Reading an Interface: Worked Mutants of a Minibinder against HypA

The target is the hydrogenase maturation factor HypA from Chloroflexota, shown as a sequence that may be one domain of the protein. HypA proteins help deliver nickel to hydrogenase enzymes.

Target sequence: MISNPRMRELAAIQSILTKALLQARESNAKRIKSLRVALGEISELDRDSIQKHWDELSRGTPAERAQLHFRLIHAEVQCMACFKKYHPLDGKIHCPHCGSYGAKVLSGEEFYLEAIELDDE

The binder is a minibinder of 71 residues.

Starting binder sequence: QPKIGKFTLEFEGKEFEIEVEIDGISGEEFIKRFLEQVDARVPPDLIRGRKFLIRMILIAFRLYRRKLRNQ

The predicted pose of the binder on its target:
């Protein structure tokens, strides 16, 4: 049962941790120094929530104390009335070109592991 | 002090300003409060596609929340 938003958050963060630990294991690294995570600016998850759950889930693993670096992916949507693409900004919720409220999300909801940095040992 | 989000809606050339307290609330609660303001201020015959409005409200909430955390 993963329809609970909190459980979905935990599962997504756990998936990143699992991928990072596998990469560290394949490289025989003792510790992960940092991770770069791509995060969409309209993603369900935010930085504070991710950091809190990361601190809990990574405790006792090689990823404990690893620094999280977030790369922001800008939101882009396509208006379904006029089909122009735009970046939703500043709390305006209508298309800036035609005033419509129907839009398809093209980017900005991402959350994935992009890279890890391992210690040399 | 409570954080109040200010949002502008436009329906058929008319502008409506919506203010919602957003500190410490979920996206679901934000949508509920936002829609209550819309229903109180915007004539119902101007609202087309309530489902699409709700989605854009959620996007606006996420952008505003991120903006507040960058202060």
């Amino acid at each position: 049962m993963i329809s609970n938003p909190r459980m979905r958050e935990l599962a997504a963060i756990q998936s990143i941790l699992t991928k990072a630990l596998l990469q560290a294991r394949e490289s025989n690294a003792k510790r992960i120094k940092s991770l770069r995570v791509a995060l969409g600016e309209i993603s369900e998850l935010d930085r504070d929530s991710i950091q809190k759950h990361w601190d809990e889930l990574s405790r006792g693993t090689p990823a404990e104390r690893a620094q999280l670096h977030f790369r922001l992916i800008h939101a882009e949507v396509q208006c379904m009335a006029c089909f122009k693409k735009y970046h939703p900004l500043d709390g305006k919720i209508h298309c800036p070109h035609c005033g419509s409220y129907g839009a398809k999300v093209l980017s900005g909801e991402e959350f994935y592991l992009e890279a890890i940095e391992l210690d040399d040992e | 002090q409570p954080k109040i989000g200010k949002f502008t809606l436009e329906f058929e050339g008319k502008e409506f300003e919506i203010e919602v307290e957003i500190d410490g609330i979920s996206g679901e609660e934000f949508i509920k409060r936002f829609l209550e303001q819309v229903d109180a201020r915007v004539p119902p015959d101007l609202i087309r596609g309530r489902k699409f409005l709700i989605r854009m409200i959620l996007i606006a909430f996420r952008l505003y929340r991120r903006k507040l955390r960058n202060q």

Every structure and every verdict on binding below is computed; none comes from a laboratory measurement.

The starting design meets the target with one strand and one long helix. On the strand, binder F7 lies against target G91, L9 against I93, E10 against H94 and F11 against Y101. E10 also makes a backbone hydrogen bond to Y101. From the first helix, binder F34 reaches target I93. The second helix does most of the work. Its early part is largely hydrophobic: F52 touches target G102, L53 touches Y101, M56 touches I93 and Y101, and I59 touches I42 and P88. Its later part is rich in positive charge and faces an acidic stretch of the target. There R62 contacts I42, S43 and E44, L63 sits among E41, I42, P88 and L89, R65 pairs with D46, R66 with E41, K67 with D90, and R69 with D46 and D48.

Each mutant below is built on the parent sequence, meaning the best design so far. A mutation is carried forward only when the mutant is predicted to be better than that parent.

Mutant 1. The mutation is R48K, in the loop before the second helix of the binder. R48 has no steady contact with the target. I need a binder predicted to be at least as good as the parent sequence. Does the R48K mutant clear that bar?
Result: Yes, it matches it, with predicted binding about the same. The parent sequence stays as it was. The backbone of K48 now hydrogen-bonds to target Y101, with no visible gain in the prediction. Lysine and arginine are both long and positively charged, so a small effect is plausible where the side chain touches nothing.

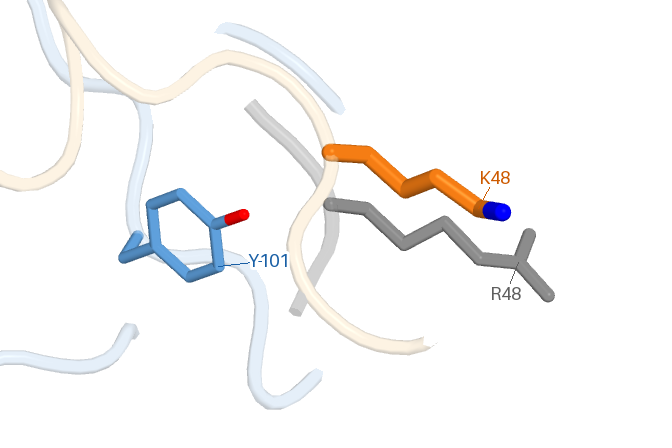
Close-up of R48K near target Y101, with the old side chain in gray, the new one in orange and the target's residues in blue. Throughout, dashed lines are the polar contacts of just the one model drawn; the text counts only contacts that most of the models share.

Mutant 2. The mutation is G49N, one position along in the same binder loop. G49 makes no steady contact with the target. Does G49N favour predicted binding or disfavour it?
Result: Neither, it seems; the two designs are predicted to bind about equally, and G49 stays in the parent sequence. The backbone of N49 gains a hydrogen bond to target Y101. The contacts do not show why this bond brings no predicted benefit here.

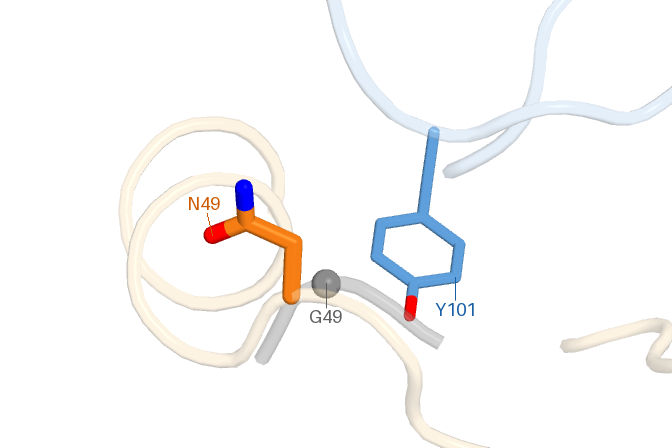
Close-up of G49N, drawn with target Y101.

Mutant 3. Two mutations come together: F7M on the first strand and R62L on the second helix. Binder F7 lies against target G91. Binder R62 touches I42, S43 and E44, and its side chain hydrogen-bonds to the backbone of I42. In what direction, if any, would the pair move predicted binding to the target?
Result: Downward, by a plain margin. The parent sequence is kept. The model does not place either new side chain reliably, so the contacts cannot explain the loss, and the pair cannot say which mutation is responsible.

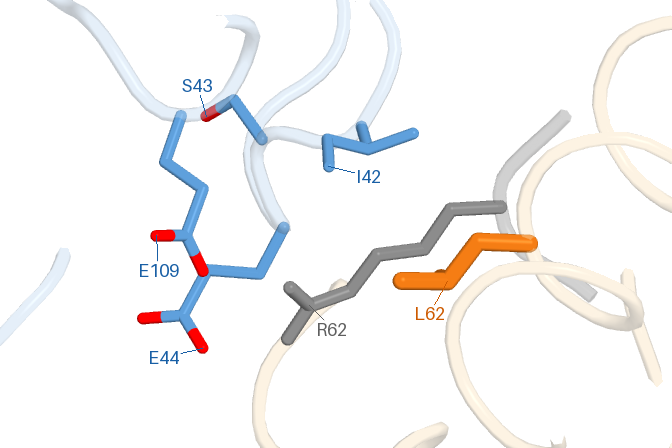
Close-up of R62L, one of the two mutations, with target I42, S43, E44 and E109.

Mutant 4. The mutation is R69K, near the end of the second helix. Binder R69 forms salt bridges with target D46 and D48. Statement: R69K would impair predicted recognition of the target. True?
Result: Not true; predicted recognition stays steady, and R69 remains in the parent sequence. K69 keeps both salt bridges. Nearby, binder A60 now touches target D90, while binder R66 comes close to target R47, which carries the same charge. The likely reason for the even result is that lysine preserves the positive charge these two aspartates can pair with.

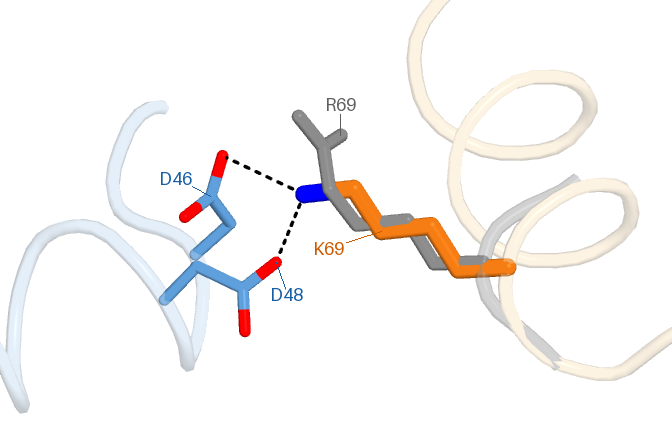
Close-up of R69K, with target D46 and D48.

Mutant 5. The mutation is Y64K, on the second helix. Binder Y64 has no steady contact with the target. Which is the better description of the Y64K mutant's predicted binding: stronger than the parent sequence, or weaker?
Result: Stronger, and by a large margin in the prediction. Y64K is carried forward. K64 lies against target D90 and forms a salt bridge with it. Elsewhere, binder R62 gains a salt bridge with target E109 and the R65 side chain hydrogen-bonds to the backbone of E44, while R69 loses D48. The likely reason is charge: an idle neutral side chain gives way to a positive one beside an acidic residue.

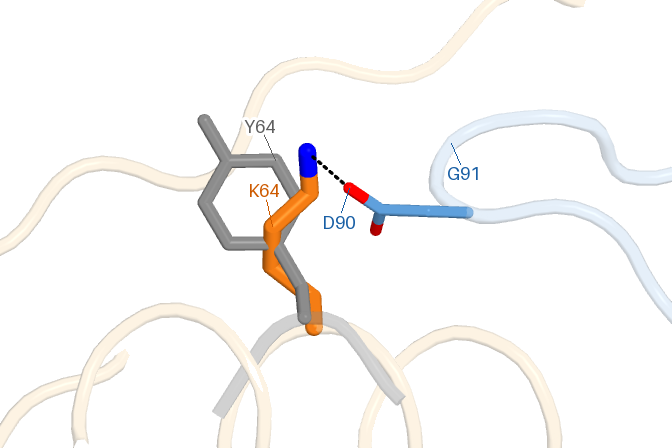
Close-up of Y64K, with target D90 and G91.

Mutant 6. The mutation is R62L, now alone and on the new parent. Binder R62 touches target I42, S43 and E44, hydrogen-bonds through its side chain to the backbone of I42, and pairs with E109. I need a binder predicted to be at least as good as the parent sequence. Does the R62L mutant clear that bar?
Result: Yes, it matches it; predicted binding is about the same, and R62 stays in the parent. L62 still touches I42 and E44 but loses the polar contacts, and binder K67 no longer lies against D90. A plausible reading is that leucine's greasy contact with I42 makes up for the lost polar ones.

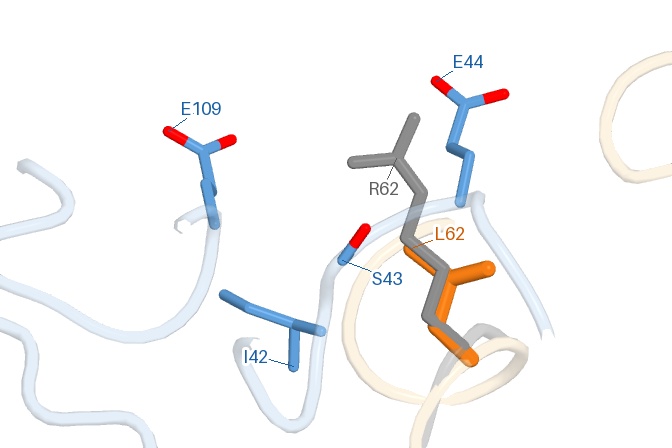
Close-up of R62L, with target I42, S43, E44 and E109.

Mutant 7. Two mutations come together: L9M on the first strand and R66K on the second helix. Binder L9 lies against target I93. Binder R66 touches L39, E41 and L72, and its side chain hydrogen-bonds to the backbone of G40 and E41. Does this pair favour predicted binding or disfavour it?
Result: Disfavours it, plainly. The parent sequence is unchanged. M9 keeps I93 and adds Y101, while K66 keeps only E41 from the old set and hydrogen-bonds to the backbone of L45 instead. Binder E10 gains a backbone hydrogen bond to Y101, but F11 loses its contact there. The reduced reach of K66 may contribute, though the two mutations are not separated.

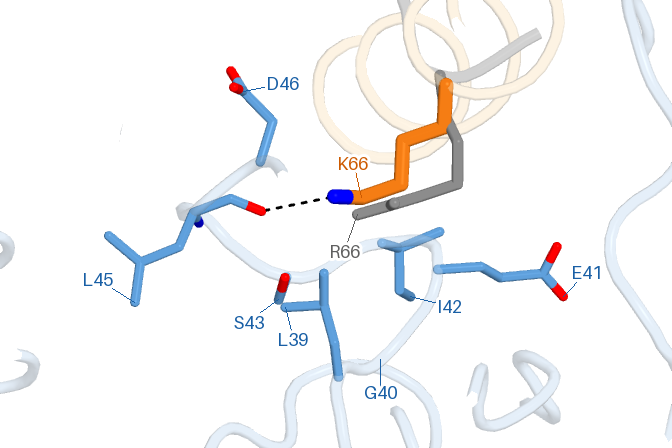
Close-up of R66K, one of the two mutations, with target L39, G40, E41, I42, S43, L45 and D46.

Mutant 8. The mutation is R62A, on the second helix. Binder R62 has the same contacts as before: I42, S43 and E44, the backbone of I42, and the salt bridge with E109. In what direction, if any, would R62A move predicted binding to the target?
Result: Downward, plainly. R62 is kept. A62 touches only I42. Leucine at this position held predicted binding level and alanine does not, which suggests that side-chain size matters here: alanine is too small to cover what either larger residue covers.

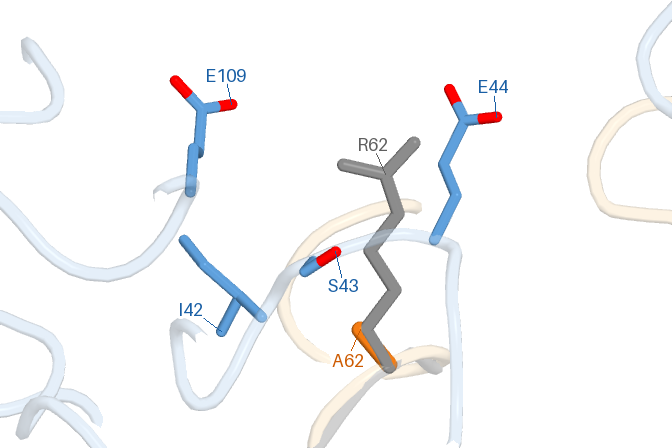
Close-up of R62A, with target I42, S43, E44 and E109.

Mutant 9. Two neighbouring mutations on the second helix come together: R66A and K67E. Binder R66 touches target L39, E41 and L72 and hydrogen-bonds to the backbone of G40 and E41. Binder K67 lies against D90 and forms a salt bridge with it. Statement: the pair would impair predicted recognition of the target. True?
Result: True, predicted recognition would be impaired, by a plain margin. The parent sequence stays. A66 retains only E41, and E67 sits close to D90 with the same negative charge. Binder R69 also loses D46, despite new contacts from E10 to Y101, A60 to I93 and R65 to the backbone of S43. Lost reach at 66 and charge repulsion at 67 are both plausible causes; their shares are unknown.

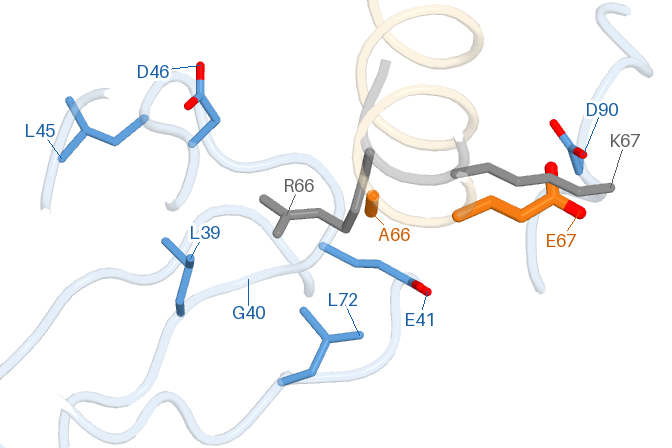
Close-up of R66A and K67E, with target L39, G40, E41, L45, D46, L72 and D90.

Mutant 10. Two mutations come together: F7M on the strand and M56L on the second helix. Binder F7 lies against target G91, and binder M56 against I93, Y101 and A103. Which is the better description of this mutant's predicted binding: stronger than the parent sequence, or weaker?
Result: Weaker, and by a large margin in the prediction. Nothing is carried forward. M7 has no steady contact, and L56 keeps I93 and Y101 but loses A103. Binder L63 gains D90, while R65 loses its hydrogen bond to the backbone of E44. Loss of the aromatic ring at 7 may matter, but the pair does not isolate it.

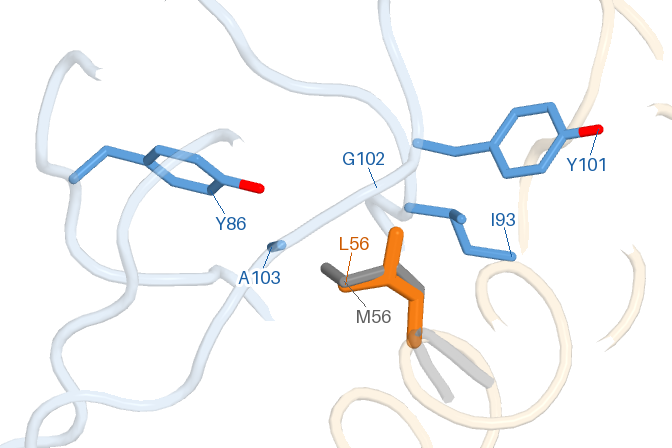
Close-up of M56L, one of the two mutations, with target Y86, I93, Y101, G102 and A103.

Mutant 11. The mutation is F7L, alone on the first strand. Binder F7 lies against target G91. I need a binder predicted to be at least as good as the parent sequence. Does the F7L mutant clear that bar?
Result: No, it falls short, plainly, in the prediction. F7 is kept. L7 still touches G91, but binder F34 loses I93 and K67 no longer lies against D90, while L63 gains D90. Since the direct contact survives, the likely difference is leucine's smaller, non-aromatic surface.

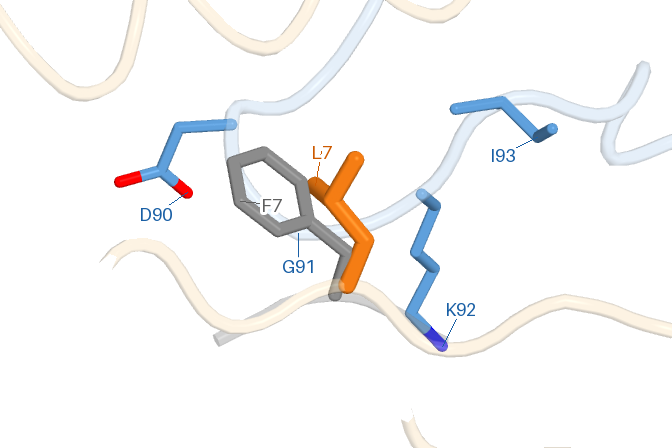
Close-up of F7L, with target D90, G91, K92 and I93.

Mutant 12. The mutation is K64F, on the second helix. Binder K64 lies against target D90 and forms a salt bridge with it. Does K64F favour predicted binding or disfavour it?
Result: Disfavours it, plainly, so K64 stays. F64 still lies against D90 but cannot pair with its charge. Binder F7 shifts from G91 to D90, L9 and E10 gain contacts with Y101, and R65 loses the backbone of E44. Lysine is predicted to beat both tyrosine and phenylalanine here, which points to positive charge rather than an aromatic ring.

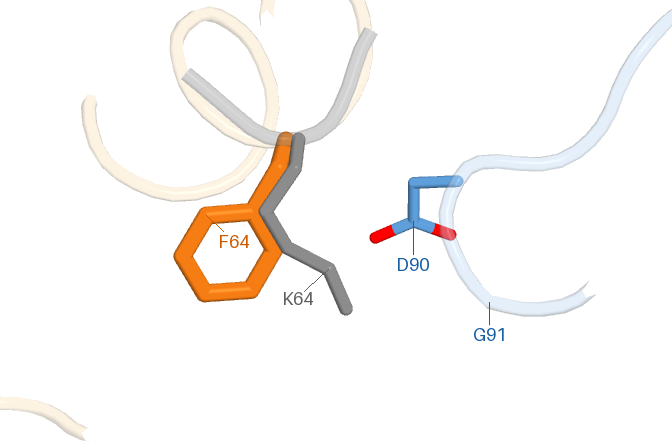
Close-up of K64F, with target D90 and G91.

Mutant 13. Two mutations on the second helix come together: F52A and M56R. Binder F52 lies against target G102, and binder M56 against I93, Y101 and A103. In what direction, if any, would the pair move predicted binding to the target?
Result: Upward, plainly. Both mutations are carried forward. A52 now touches Y101. R56 keeps I93 and Y101, and its side chain hydrogen-bonds to Y86 and to the backbone of K92 and I93. Arginine's added polar contacts are a likely source of the gain, but the pair does not show what F52A contributes.

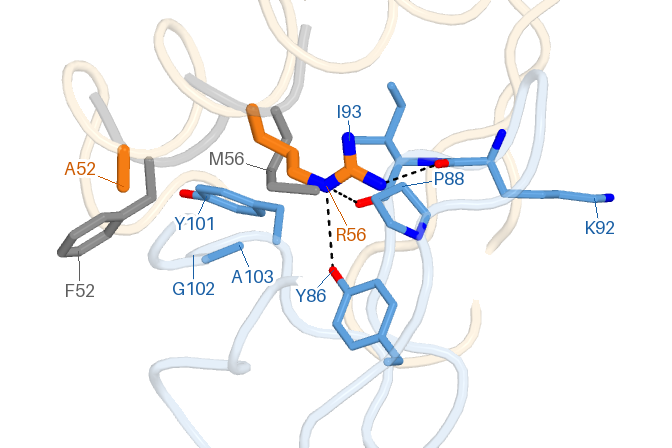
Close-up of M56R and F52A, with target Y86, P88, K92, I93, Y101, G102 and A103.

Mutant 14. The mutation is G49N, in the loop before the second helix, now on the new parent. Binder G49 only grazes target Y101. Statement: G49N would impair predicted recognition of the target. True?
Result: Not true; predicted recognition would improve, plainly. G49N is carried forward. The backbone of N49 hydrogen-bonds to Y101, the backbone of E10 does so to H94, F11 touches H94, and I57 touches I93. On the starting design the same mutation gained the same N49 bond without a predicted benefit, so its value seems to depend on the surrounding sequence. The contacts do not settle why.

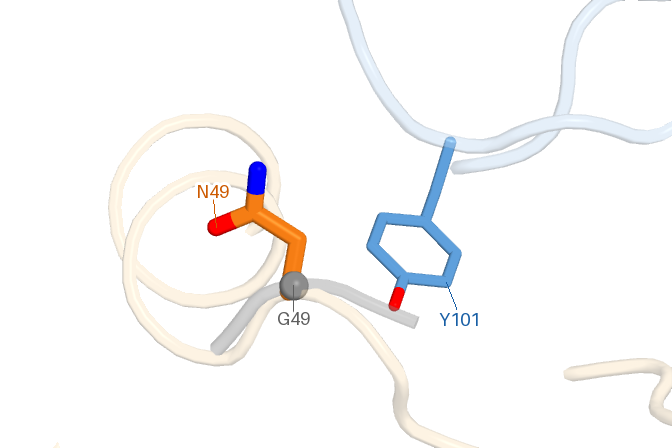
Close-up of G49N, with target Y101.

Mutant 15. The mutation is R56Q, on the second helix. The side chain of binder R56 hydrogen-bonds to target Y86 and to the backbone of K92 and I93, and it lies against I93 and Y101. Which is the better description of the R56Q mutant's predicted binding: stronger than the parent sequence, or weaker?
Result: Weaker, plainly, in the prediction. R56 is kept. Q56 still bonds to Y86 and the backbone of I93, adds the backbone of A103, and touches Y101 and G102, but it loses K92. Binder F7 and F34 gain I93, while N49 loses its bond to Y101, F11 loses H94 and I57 loses I93. Glutamine is polar but shorter and uncharged, so arginine's length or charge probably matters.

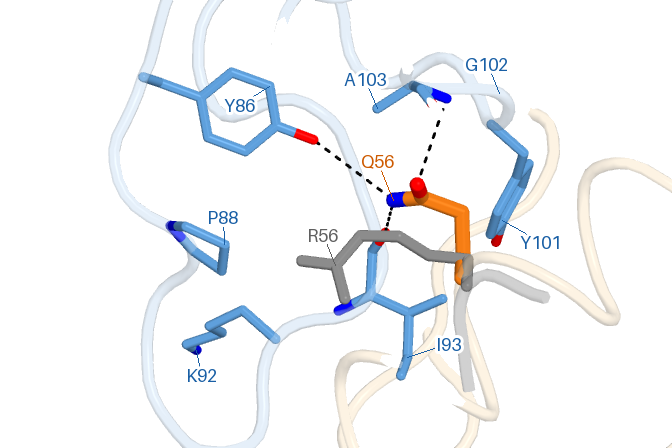
Close-up of R56Q, with target Y86, P88, K92, I93, Y101, G102 and A103.

Mutant 16. The mutation is I54K, on the second helix. Binder I54 has no steady contact with the target. I need a binder predicted to be at least as good as the parent sequence. Does the I54K mutant clear that bar?
Result: Yes, it matches it; predicted binding is about the same, and I54 stays in the parent. K54 also has no steady contact. Binder I57 loses I93 and Q71 loses R47, with no clear predicted cost. A side chain that does not meet the target plausibly has little direct say in binding.

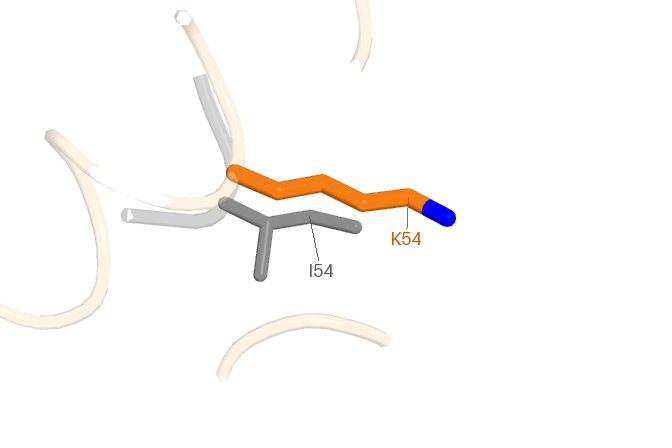
Close-up of I54K, with no target residue close enough to be drawn.

Mutant 17. The mutation is D45K, in the loop before the second helix. Binder D45 has no steady contact with the target. Does D45K favour predicted binding or disfavour it?
Result: Neither, it seems; predicted binding is about the same, and D45 stays. K45 makes no steady contact either, and the only listed change is that binder I57 loses I93. Even a reversal of charge appears to count for little away from the interface.

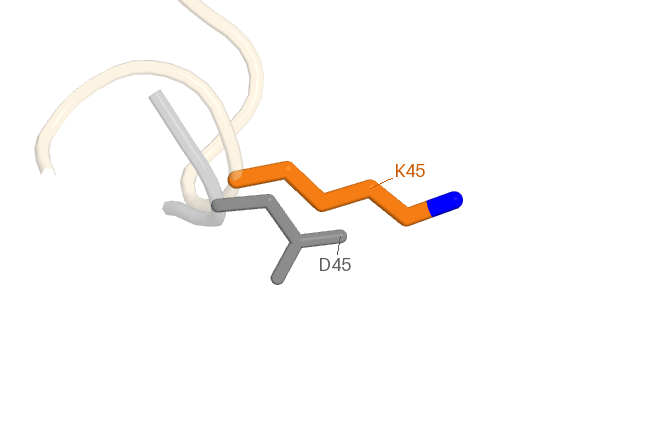
Close-up of D45K, with no target residue close enough to be drawn.

Mutant 18. Two mutations come together: F7L on the strand and R65K on the second helix. Binder F7 lies against target G91, and the side chain of binder R65 hydrogen-bonds to the backbone of E44. In what direction, if any, would the pair move predicted binding to the target?
Result: Downward, by a large margin. The parent sequence stays. L7 keeps G91, but K65 has no steady contact. Binder L63 gains I42 and K67 gains a salt bridge with D90, while F11 loses H94, I57 loses I93 and Q71 loses R47. F7L alone was predicted to be harmful on an earlier parent, so it probably contributes; the part played by R65K is unresolved.

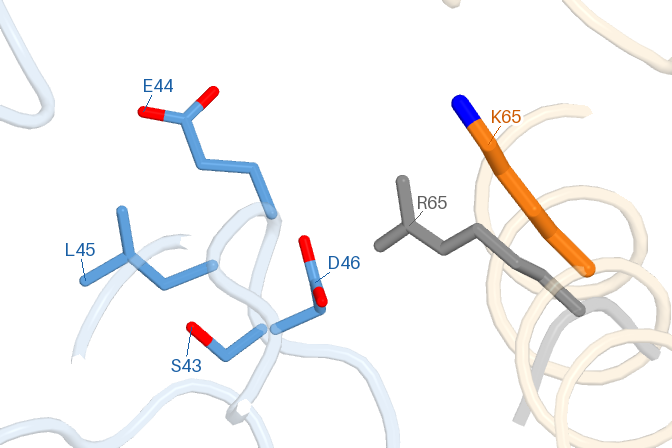
Close-up of R65K, one of the two mutations, with target S43, E44, L45 and D46.

Mutant 19. Two mutations come together: F11H on the strand and R65K on the second helix. Binder F11 lies against target H94 and Y101, and the side chain of binder R65 hydrogen-bonds to the backbone of E44. Statement: the pair would impair predicted recognition of the target. True?
Result: True, predicted recognition would be impaired, plainly. The parent sequence stands. H11 has no steady contact and K65 only grazes D46. Binder E10 now touches H94, but R56 loses Y86, R66 loses L72 and R69 loses D46. Histidine is smaller and more polar than phenylalanine, which may suit this spot less well, but the pair leaves the blame shared.

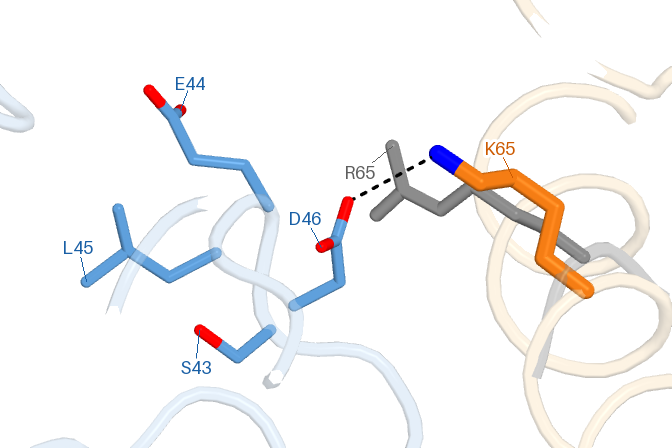
Close-up of R65K, one of the two mutations, with target S43, E44, L45 and D46.

The best design overall is therefore the mutant that carries Y64K, F52A, M56R and G49N together. It is predicted to bind far better than the starting design.

Final binder sequence: QPKIGKFTLEFEGKEFEIEVEIDGISGEEFIKRFLEQVDARVPPDLIRNRKALIRRILIAFRLKRRKLRNQ

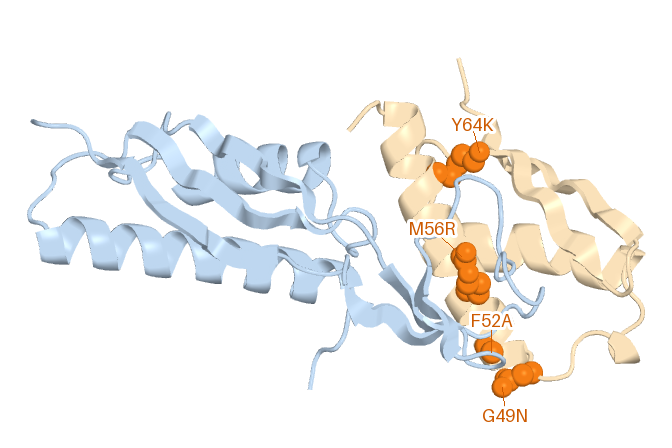
The whole final complex, with the target in pale blue, the binder in pale orange and the side chains that differ from the start as orange spheres.

What this target wants from a binder, as far as the predictions go, is a hydrophobic strand edge beside a positively charged helix.

On the strand, the predictions favor phenylalanine at binder position 7, against target G91. Leucine alone is predicted to be worse, and methionine appears only in losing pairs. Phenylalanine at 11, against target H94 and Y101, looks worth keeping, but its replacement was tried only alongside R65K.

On the helix, the clearest lesson is lysine at binder position 64, where positive charge meets target D90 and an aromatic ring is predicted to do less well. At 56, arginine is favored over glutamine and reaches target Y86 and the backbone of K92 and I93; its gain over methionine came together with F52A. At 62, a side chain with some bulk is needed beside target I42: arginine and leucine are predicted to be equal, and alanine worse. At 69, either arginine or lysine serves near target D46.

Positions 65, 66 and 67 call for more caution. Keeping arginine at 65 and 66 and lysine at 67 is the safer choice, since every mutant that changed them is predicted to be worse, but always with a second mutation present. Negative charge facing target D90 is best avoided on general grounds.

In the loop, asparagine at 49 is favored in the later background, though it was neutral in the first. Positions 45, 48 and 54 tolerated the changes tried, so they are poor places to look for large predicted gains.